# Mutating a minibinder against a CoA-binding domain-containing protein

An arginine on a loop of the target sits among the binder's side chains and backbone, engaged at once through charge, hydrogen bonding and packing. It belongs to a CoA-binding domain-containing protein from Woeseiaceae, and its partner is a helical minibinder of 92 residues.

Target sequence: MSSAQDEYDDNELRRILDDTDTIAMLGASPRGNRDSHRVMRYLQQKGYRVIPVNPTLDADQTILGERVYAALADIPDEFQMVDVFRRSDAVAGIVDELLALRNKPAFLWLQLGVSDVNAANKAEDAGIEVVMDRCLKIEHSRLFS

Starting binder sequence: SAKARARARRRRLREELAPLFAELVERAREIKALSGQEGKPAEKARLIAELRQSEPYKAFMELYNEVQEDPEDDELLEELIPIFDTVHEAFA

Computed backbone of the complex, before any changes:
């Protein structure tokens, strides 16, 4: 049985977005027509800092003015949210990575088409609030229009 | 190969997915039309939830996400983006 991924309370989503300043984005892309790029641009324009993470890109590469990191653990800055543009089968490993960080993020956001109920439950048991199968851009636009 | 994958996707789209995507867009437009009426937000939310669980939506998102990850199939991605946007504008 899936968690509450189909129905999220708008006030809960607003609180998550209000409590976020810096987002680490897994699966970030330098290509402008990719969803991760489109969402990163939107979030930056709304005042969020977005730190792109993608191990397949060169370490000296930037995306939308931000340095690309190979892994979450490489980021020197604190972040409240991890935003995931990866296949659902990567989510369990991502949760393990979050739990190994010195400072766990408060939020894990899985973008459209990304979900893993068991991994989400594991993250929530450790105090990380999870949103699945939603787009940050769509929800922000809807909630703060 | 990347070109073989792109050809397979186009064949599948043409032969299997086109009617599902047409249904998806039609249902998204019907949901959006409710926003201009004094209908209850709960009915719109219920129809959105039903569409998100439907075969047309799941089939579209499966192809869309597959193409998002393939640098060699940018032309198909450009064709799918308007559908993606139409559907998700209705969710807002």
């Amino acid at each position: 049985m899936s968690s509450a991924q189909d129905e999220y309370d708008d006030n809960e989503l607003r609180r998550i977005l209000d409590d976020t300043d810096t987002i680490a984005m897994l699966g970030a892309s330098p290509r402008g027509n990719r969803d991760s790029h489109r969402v990163m641009r939107y979030l930056q324009q709304k005042g969020y800092r977005v730190i792109p993470v993608n191990p397949t890109l060169d370490a000296d590469q930037t995306i939308l003015g931000e340095r690309v990191y190979a892994a979450l653990a490489d980021i020197p800055d604190e972040f409240q949210m991890v935003d995931v543009f990866r296949r659902s089968d990567a989510v369990a490993g991502i949760v393990d990575e979050l739990l190994a960080l010195r400072n766990k993020p408060a939020f894990l956001w899985l973008q459209l088409g990304v979900s893993d109920v068991n991994a989400a439950n594991k993250a929530e048991d450790a105090g990380i609030e999870v949103v699945m199968d939603r787009c940050l851009k769509i929800e922000h636009s809807r909630l703060f229009s | 190969s990347a070109k073989a994958r792109a050809r397979a996707r186009r064949r599948r789209l043409r032969e299997e997915l086109a009617p599902l995507f047409a249904e998806l867009v039609e249902r998204a437009r019907e949901i959006k039309a409710l926003s201009g009426q004094e209908g209850k937000p709960a009915e719109k939310a219920r129809l959105i939830a039903e569409l998100r669980q439907s075969e047309p939506y799941k089939a579209f998102m499966e192809l869309y996400n597959e193409v998002q990850e393939d640098p060699e199939d940018d032309e198909l991605l450009e064709e799918l983006i308007p559908i993606f946007d139409t559907v998700h504008e209705a969710f807002a």

All the structures and binding outcomes here are predicted by computer, and none has been measured.

That arginine is Arg34. Along with the target's Arg31, Asn33 and Asp35, it meets the end of binder helix 3, the next loop and the start of helix 4. Elsewhere, the target's Leu112 and Ile138 offer a hydrophobic surface, its Arg87 lies against helix 3, and its Asp133 faces helix 2. Each mutant is made from and compared with the best design so far, called the template. Mutations are always in the binder.

Mutant 1. Y57L+E69K ranks about level with the template, which is kept. Tyr57 only grazes the target's Leu112, so leucine has little to lose. Lys69 rests against the target's Arg87, as glutamate did, and also reaches Arg86. The tolerated charge reversal suggests that a long side chain matters more here than its charge.

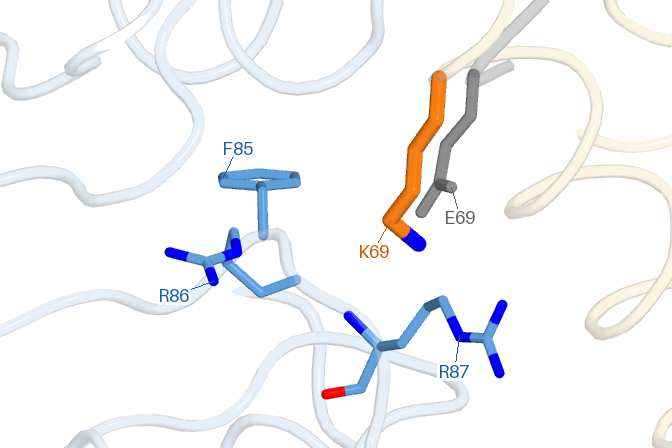
E69K beside target Phe85, Arg86 and Arg87, with the old side chain in gray, the new one in orange and target residues in blue. The close-ups each come from a single predicted structure, whose polar contacts are dashed; the text counts only contacts that most of the models share.

Mutant 2. Q68L+E69D ranks far worse and is dropped. In the template, Gln68 lies against the target's Arg34 and Asp35 and hydrogen-bonds to both, while Glu69 leans on Arg87. The mutant cannot be placed reliably on the target. Leucine's lack of polar groups and aspartate's shorter reach are both plausible causes.

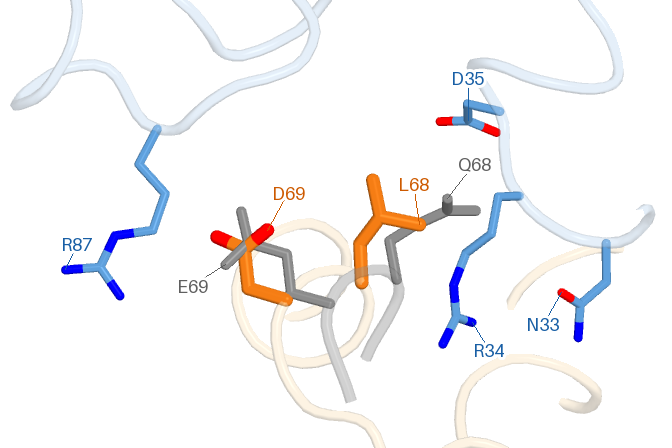
Q68L+E69D with target Asn33, Arg34, Asp35 and Arg87.

Mutant 3. With D74W+A92D, the design ranks far worse. Asp74 normally forms salt bridges with the target's Arg31 and Arg34, whereas Ala92 just brushes Arg142. No dependable complex emerges for the mutant. Putting a bulky, neutral ring where an acid paired with arginines seems the likelier problem, though neither mutation is tested alone.

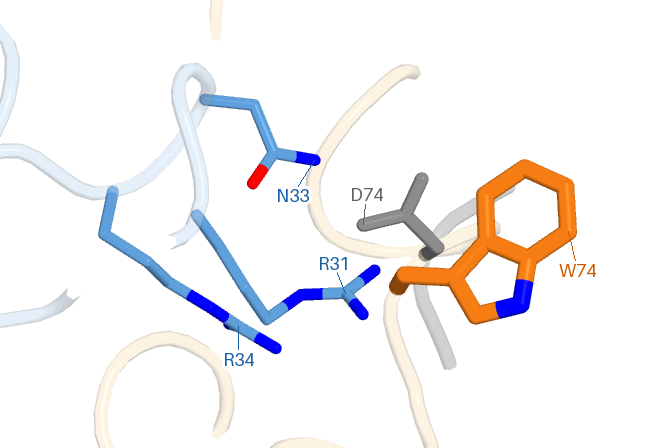
D74W with target Arg31, Asn33 and Arg34.

Mutant 4. M61R+D85Y ranks far worse, so the starting design remains the template. There, Met61 sits against the target's Leu112 and Asp85 pairs with Arg38. The mutations bring a charge to a hydrophobic contact and take one from a salt bridge. Either might hurt, but the mutant's placement is too uncertain to tell.

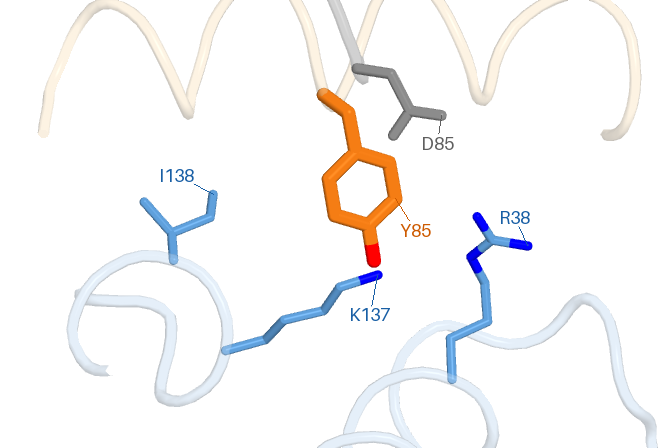
D85Y with target Arg38, Lys137 and Ile138.

Mutant 5. The pair R52L+I81V ranks worse. Arg52 holds the target's Asp133 through a salt bridge and a hydrogen bond to its backbone, while leucine finds no lasting contact. Val81 skims the target's Asn33 and Arg38 much as isoleucine did, which points to position 52 as the probable cause.

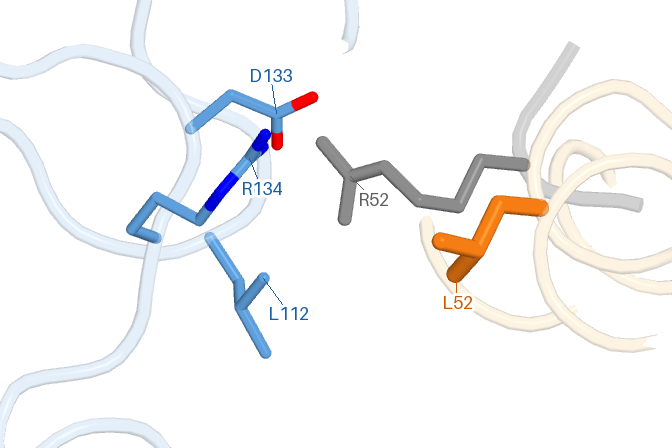
R52L with target Leu112, Asp133 and Arg134.

Mutant 6. Y64F+Q68E leaves the ranking essentially unchanged and is not adopted. Without the hydroxyl, Phe64 loses tyrosine's hydrogen bond and packing with the target's Asp35. Glu68 also gives up a bond to that side chain, but retains glutamine's packing and backbone-mediated bonds with Arg34 and Asp35. Hydrogen bonds to the Asp35 side chain therefore look dispensable.

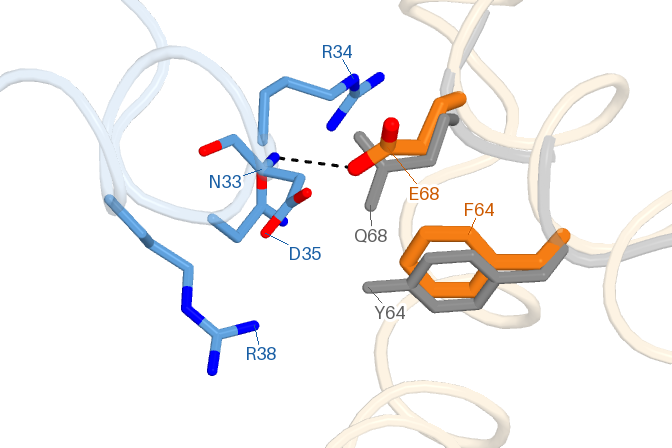
Y64F+Q68E with target Asn33, Arg34, Asp35 and Arg38.

Mutant 7. H88F+A92V ranks far better and becomes the template. Phe88 covers the same target residues as histidine, Leu112 and Ile138, but its wholly nonpolar ring probably suits them better. Val92 settles against the target's Ser141, where alanine had only a glancing contact with Arg142. The gain could come from either mutation or both.

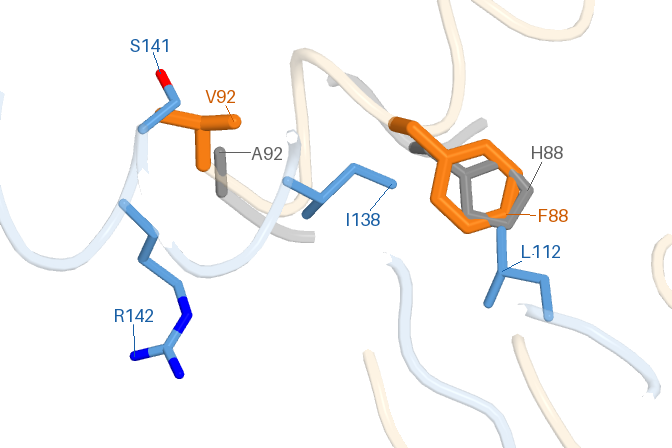
H88F+A92V with target Leu112, Ile138, Ser141 and Arg142.

Mutant 8. Against the new template, R52M+F91W ranks far worse. Methionine is long but cannot reproduce arginine's polar bonds, and it hardly reaches the target's Asp133. Trp91 presses on the target's Ile138, which phenylalanine touched lightly. Losing the hold on Asp133 is a likely cost, although the larger ring may contribute.

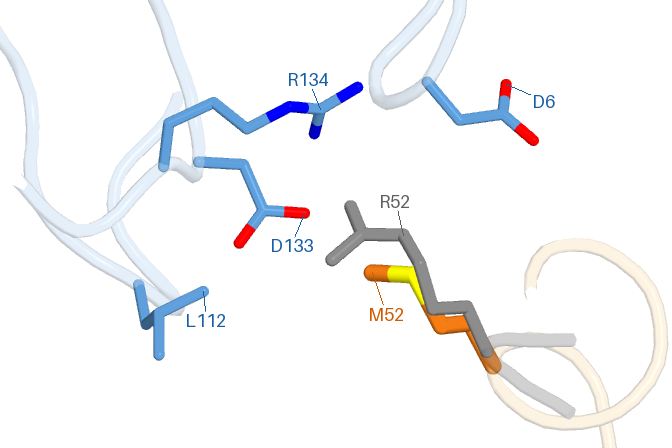
R52M with target Asp6, Leu112, Asp133 and Arg134.

Mutant 9. A49N+Y64D ranks worse and is set aside. Asn49 gains a hydrogen bond and packing with the target's Asp6, where alanine had no stable partner. Asp64, however, replaces tyrosine's contacts with a negative charge beside the target's Asp35, and binder Gln68 stops packing against Arg34. Since phenylalanine was tolerated at 64, repulsion is a better explanation than the missing hydrogen bond.

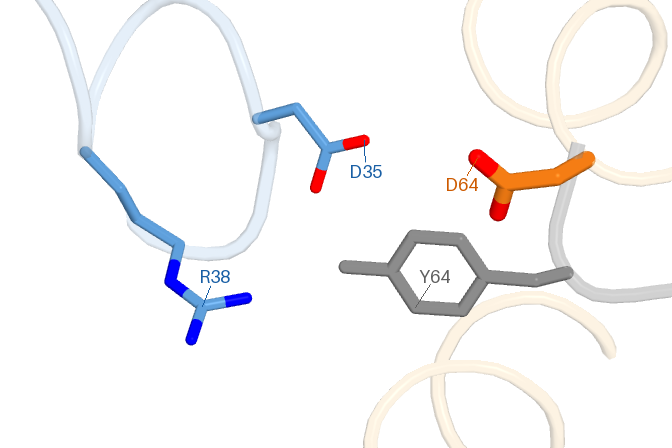
Y64D with target Asp35 and Arg38.

Mutant 10. Introducing R52H+I81N gives a worse ranking. His52 still hydrogen-bonds to the target's Asp133 and lies against Arg134, but forms no salt bridge. Asn81 turns a faint contact into a bond with the backbone of target Asn33. Nearby, binder Tyr64 switches its hydrogen bond from Asp35 to Arg38, and Gln68 loses part of its hold on Arg34 and Asp35. The new bonds apparently do not repay this rearrangement.

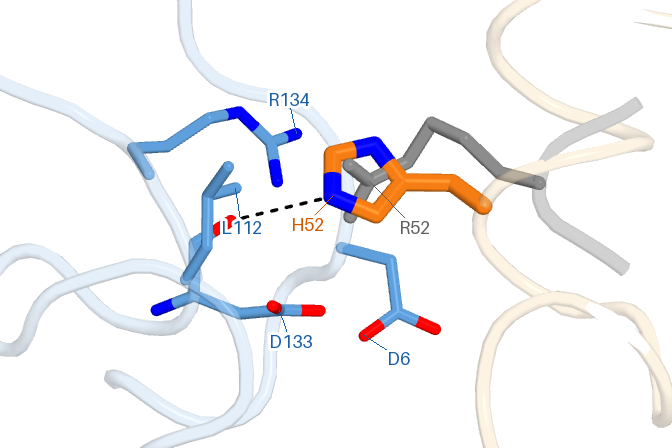
R52H with target Asp6, Leu112, Asp133 and Arg134.

Mutant 11. E78A+F91Y ranks worse than the template. Alanine removes the hydrogen bond from Glu78 to the target's Asn33, while Tyr91 makes fuller contact with Ile138 than phenylalanine did. The lost bond may be responsible, or the added hydroxyl may sit poorly by a hydrophobic surface.

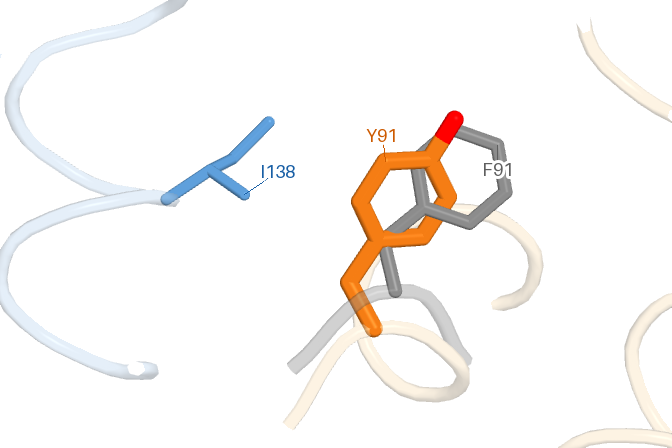
F91Y with target Ile138.

Mutant 12. P71H+L77F ranks about the same, and the template stands. The backbone of Pro71 hydrogen-bonds to the target's Arg31, whereas His71 only skirts Arg31 and Arg34. Phe77 takes over leucine's packing against target Asn33 and Arg34. Both positions seem to allow some variety, unless opposing effects cancel.

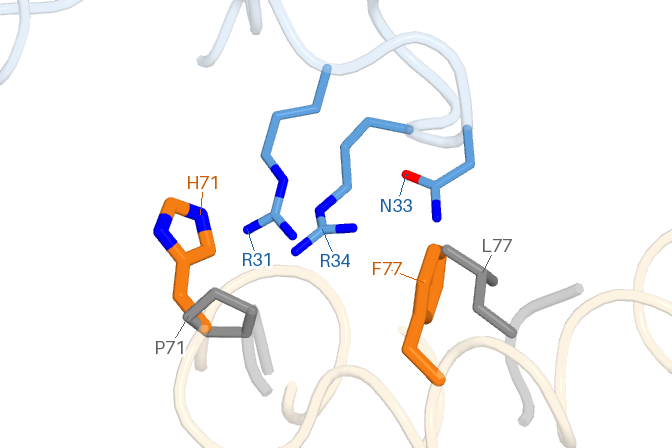
P71H+L77F with target Arg31, Asn33 and Arg34.

Mutant 13. F84L+D85E ranks better and is carried forward. Leu84 only grazes the target's Leu112 and Asp35, where phenylalanine packed against Leu112, and Glu85 gives up aspartate's salt bridge to Arg38. New packing appears elsewhere: binder Glu66 on target Arg87, Pro71 on Arg31 and Phe91 on Leu112. The mutated residues' own contacts do not explain the gain, but the pair may let the binder seat itself differently.

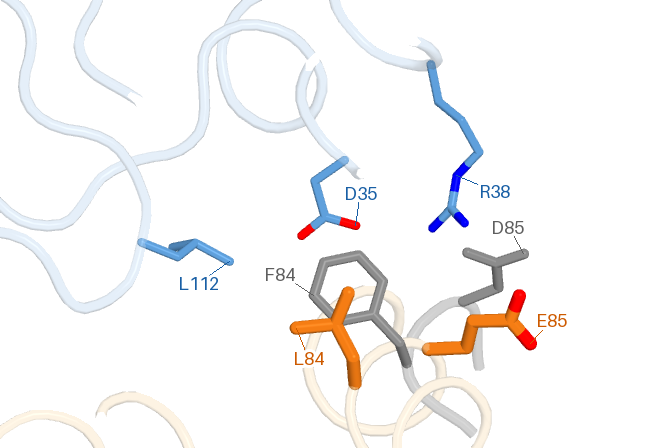
F84L+D85E with target Asp35, Arg38 and Leu112.

Mutant 14. On this template, E66Q+D74L ranks far worse. Gln66 preserves glutamate's packing with the target's Arg87, but Leu74 forfeits the salt bridges to Arg31 and Arg34. Binder Tyr64 and Gln68 also lose contacts around Arg34 and Asp35. Together with mutant 3, this suggests that the acid at 74 anchors this part of the interface.

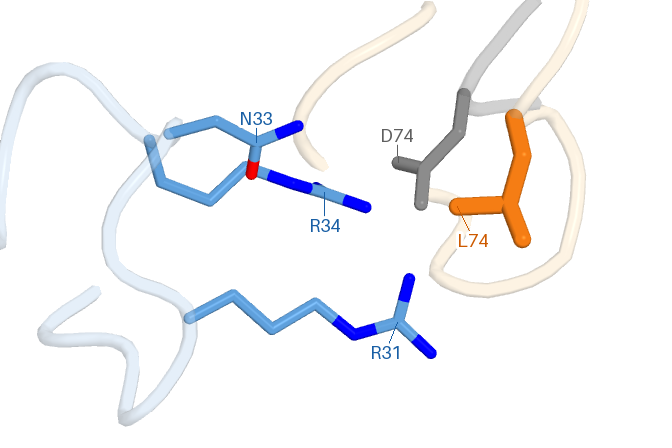
D74L with target Arg31, Asn33 and Arg34.

Mutant 15. The combination E66R+L77F ranks worse. Arg66 still lies along the target's Arg87, but now brings positive charge close to it. Phe77 keeps leucine's contacts with target Asn33 and Arg34 and was tolerated in mutant 12, so repulsion at 66 is the more plausible cause.

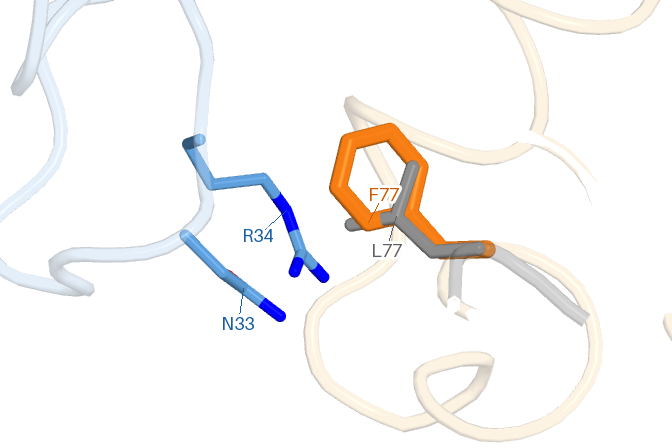
L77F with target Asn33 and Arg34.

Mutant 16. R52W+P71E ranks far worse and is discarded. Trp52 touches the target's Gln5 and Arg134 and hydrogen-bonds to Asp133, but loses arginine's bond to the Asp133 backbone. Glu71 keeps the backbone bond to target Arg31 without proline's packing. Binder Glu66 and Phe91 lose their packing too, hinting at a shift across the interface.

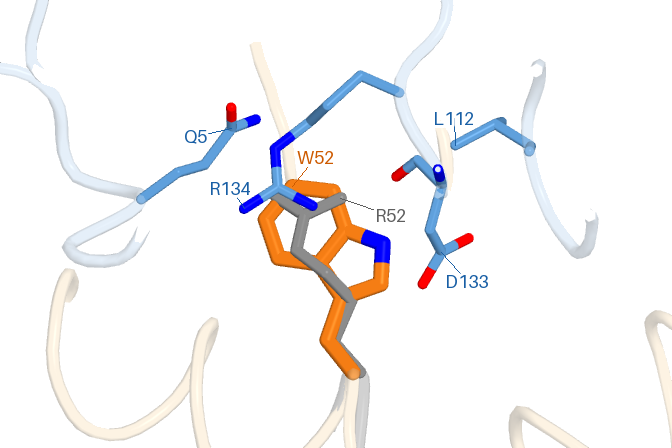
R52W with target Gln5, Leu112, Asp133 and Arg134.

Mutant 17. With E69D+E78R, the ranking is far worse. In the current template, Glu69 engages the target's Arg87 through packing, a salt bridge and a hydrogen bond to its backbone. Aspartate, one methylene shorter, scarcely reaches it. Arg78 loses glutamate's bond to target Asn33 and adds positive charge near an arginine-rich loop, so both mutations may cost something.

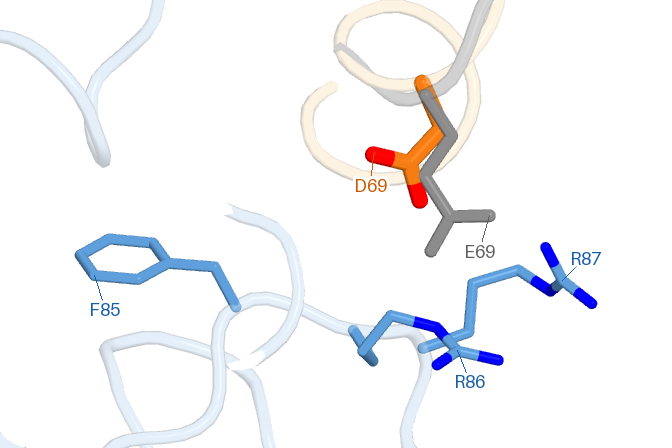
E69D with target Phe85, Arg86 and Arg87.

Mutant 18. E69D+I81V also ranks far worse. Asp69 again falls short of glutamate's bonds to the target's Arg87. Val81 loses isoleucine's marginal contacts, and binder Leu77 slips off target Asn33. Valine is not cleared of blame, but every mutant containing E69D falls steeply while the longer lysine was tolerated earlier, which argues for reach at 69.

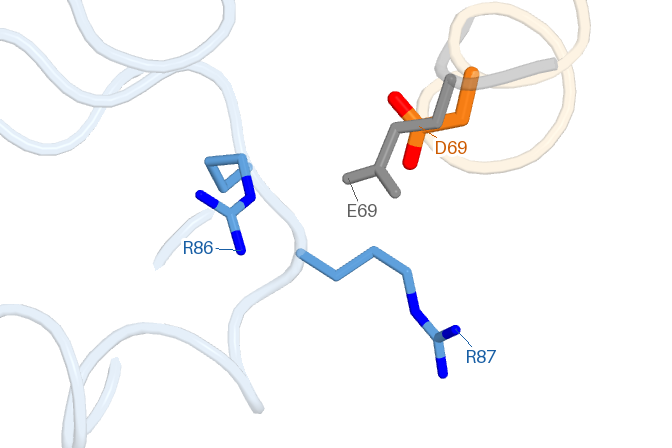
E69D with target Arg86 and Arg87.

Mutant 19. N65Q+Q68N ranks far worse, leaving the template in place. Gln65 maintains asparagine's hydrogen bond to the backbone of target Leu112. Asn68 bonds to the target's Arg34, but loses glutamine's packing against Arg34 and Asp35 and its bond to the Asp35 backbone. Glutamate kept those contacts and was tolerated, so position 68 appears to need a polar side chain of glutamine's length.

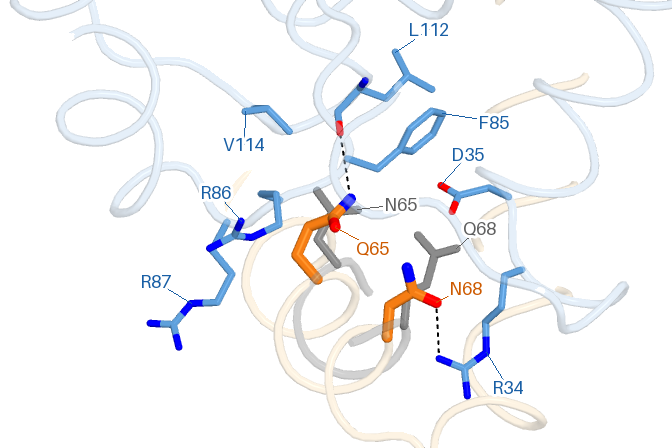
N65Q+Q68N with target residues including Arg34, Asp35, Arg87 and Leu112.

The best design is mutant 13, which carries F84L+D85E+H88F+A92V relative to the start. It ranks far better than the starting binder, and its interface is predicted with confidence.

Final binder sequence: SAKARARARRRRLREELAPLFAELVERAREIKALSGQEGKPAEKARLIAELRQSEPYKAFMELYNEVQEDPEDDELLEELIPILETVFEAFV

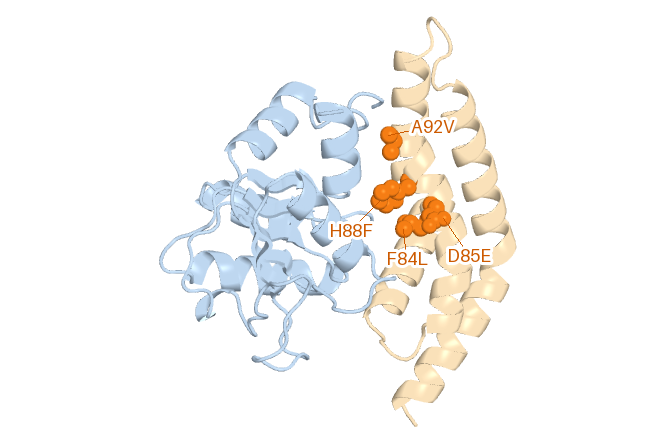
The whole final complex, with the target in pale blue, the binder in pale orange and the side chains that differ from the start as orange spheres.

Around the target's Arg31 to Asp35, the predictions favor a binder with aspartate at 74 to pair with the arginines, and glutamine or glutamate at 68 to reach the Asp35 backbone. An aromatic ring at 64, a hydrophobic residue at 77 and glutamate at 78 appear to support them. Elsewhere they favor a long side chain such as glutamate at 69 to meet target Arg87, and arginine at 52 to engage Asp133.

Over the target's Leu112 and Ile138, the favored binder residues are nonpolar: Met61, Phe88, Phe91 and Val92, accompanied by Leu84 and Glu85. Because the mutations came in pairs, these preferences are inferences. For stronger predicted binding, avoid shortening 68 or 69, removing the acid at 74, replacing Arg52, enlarging the ring at 91, or placing a like charge beside the target's Asp35 or Arg87.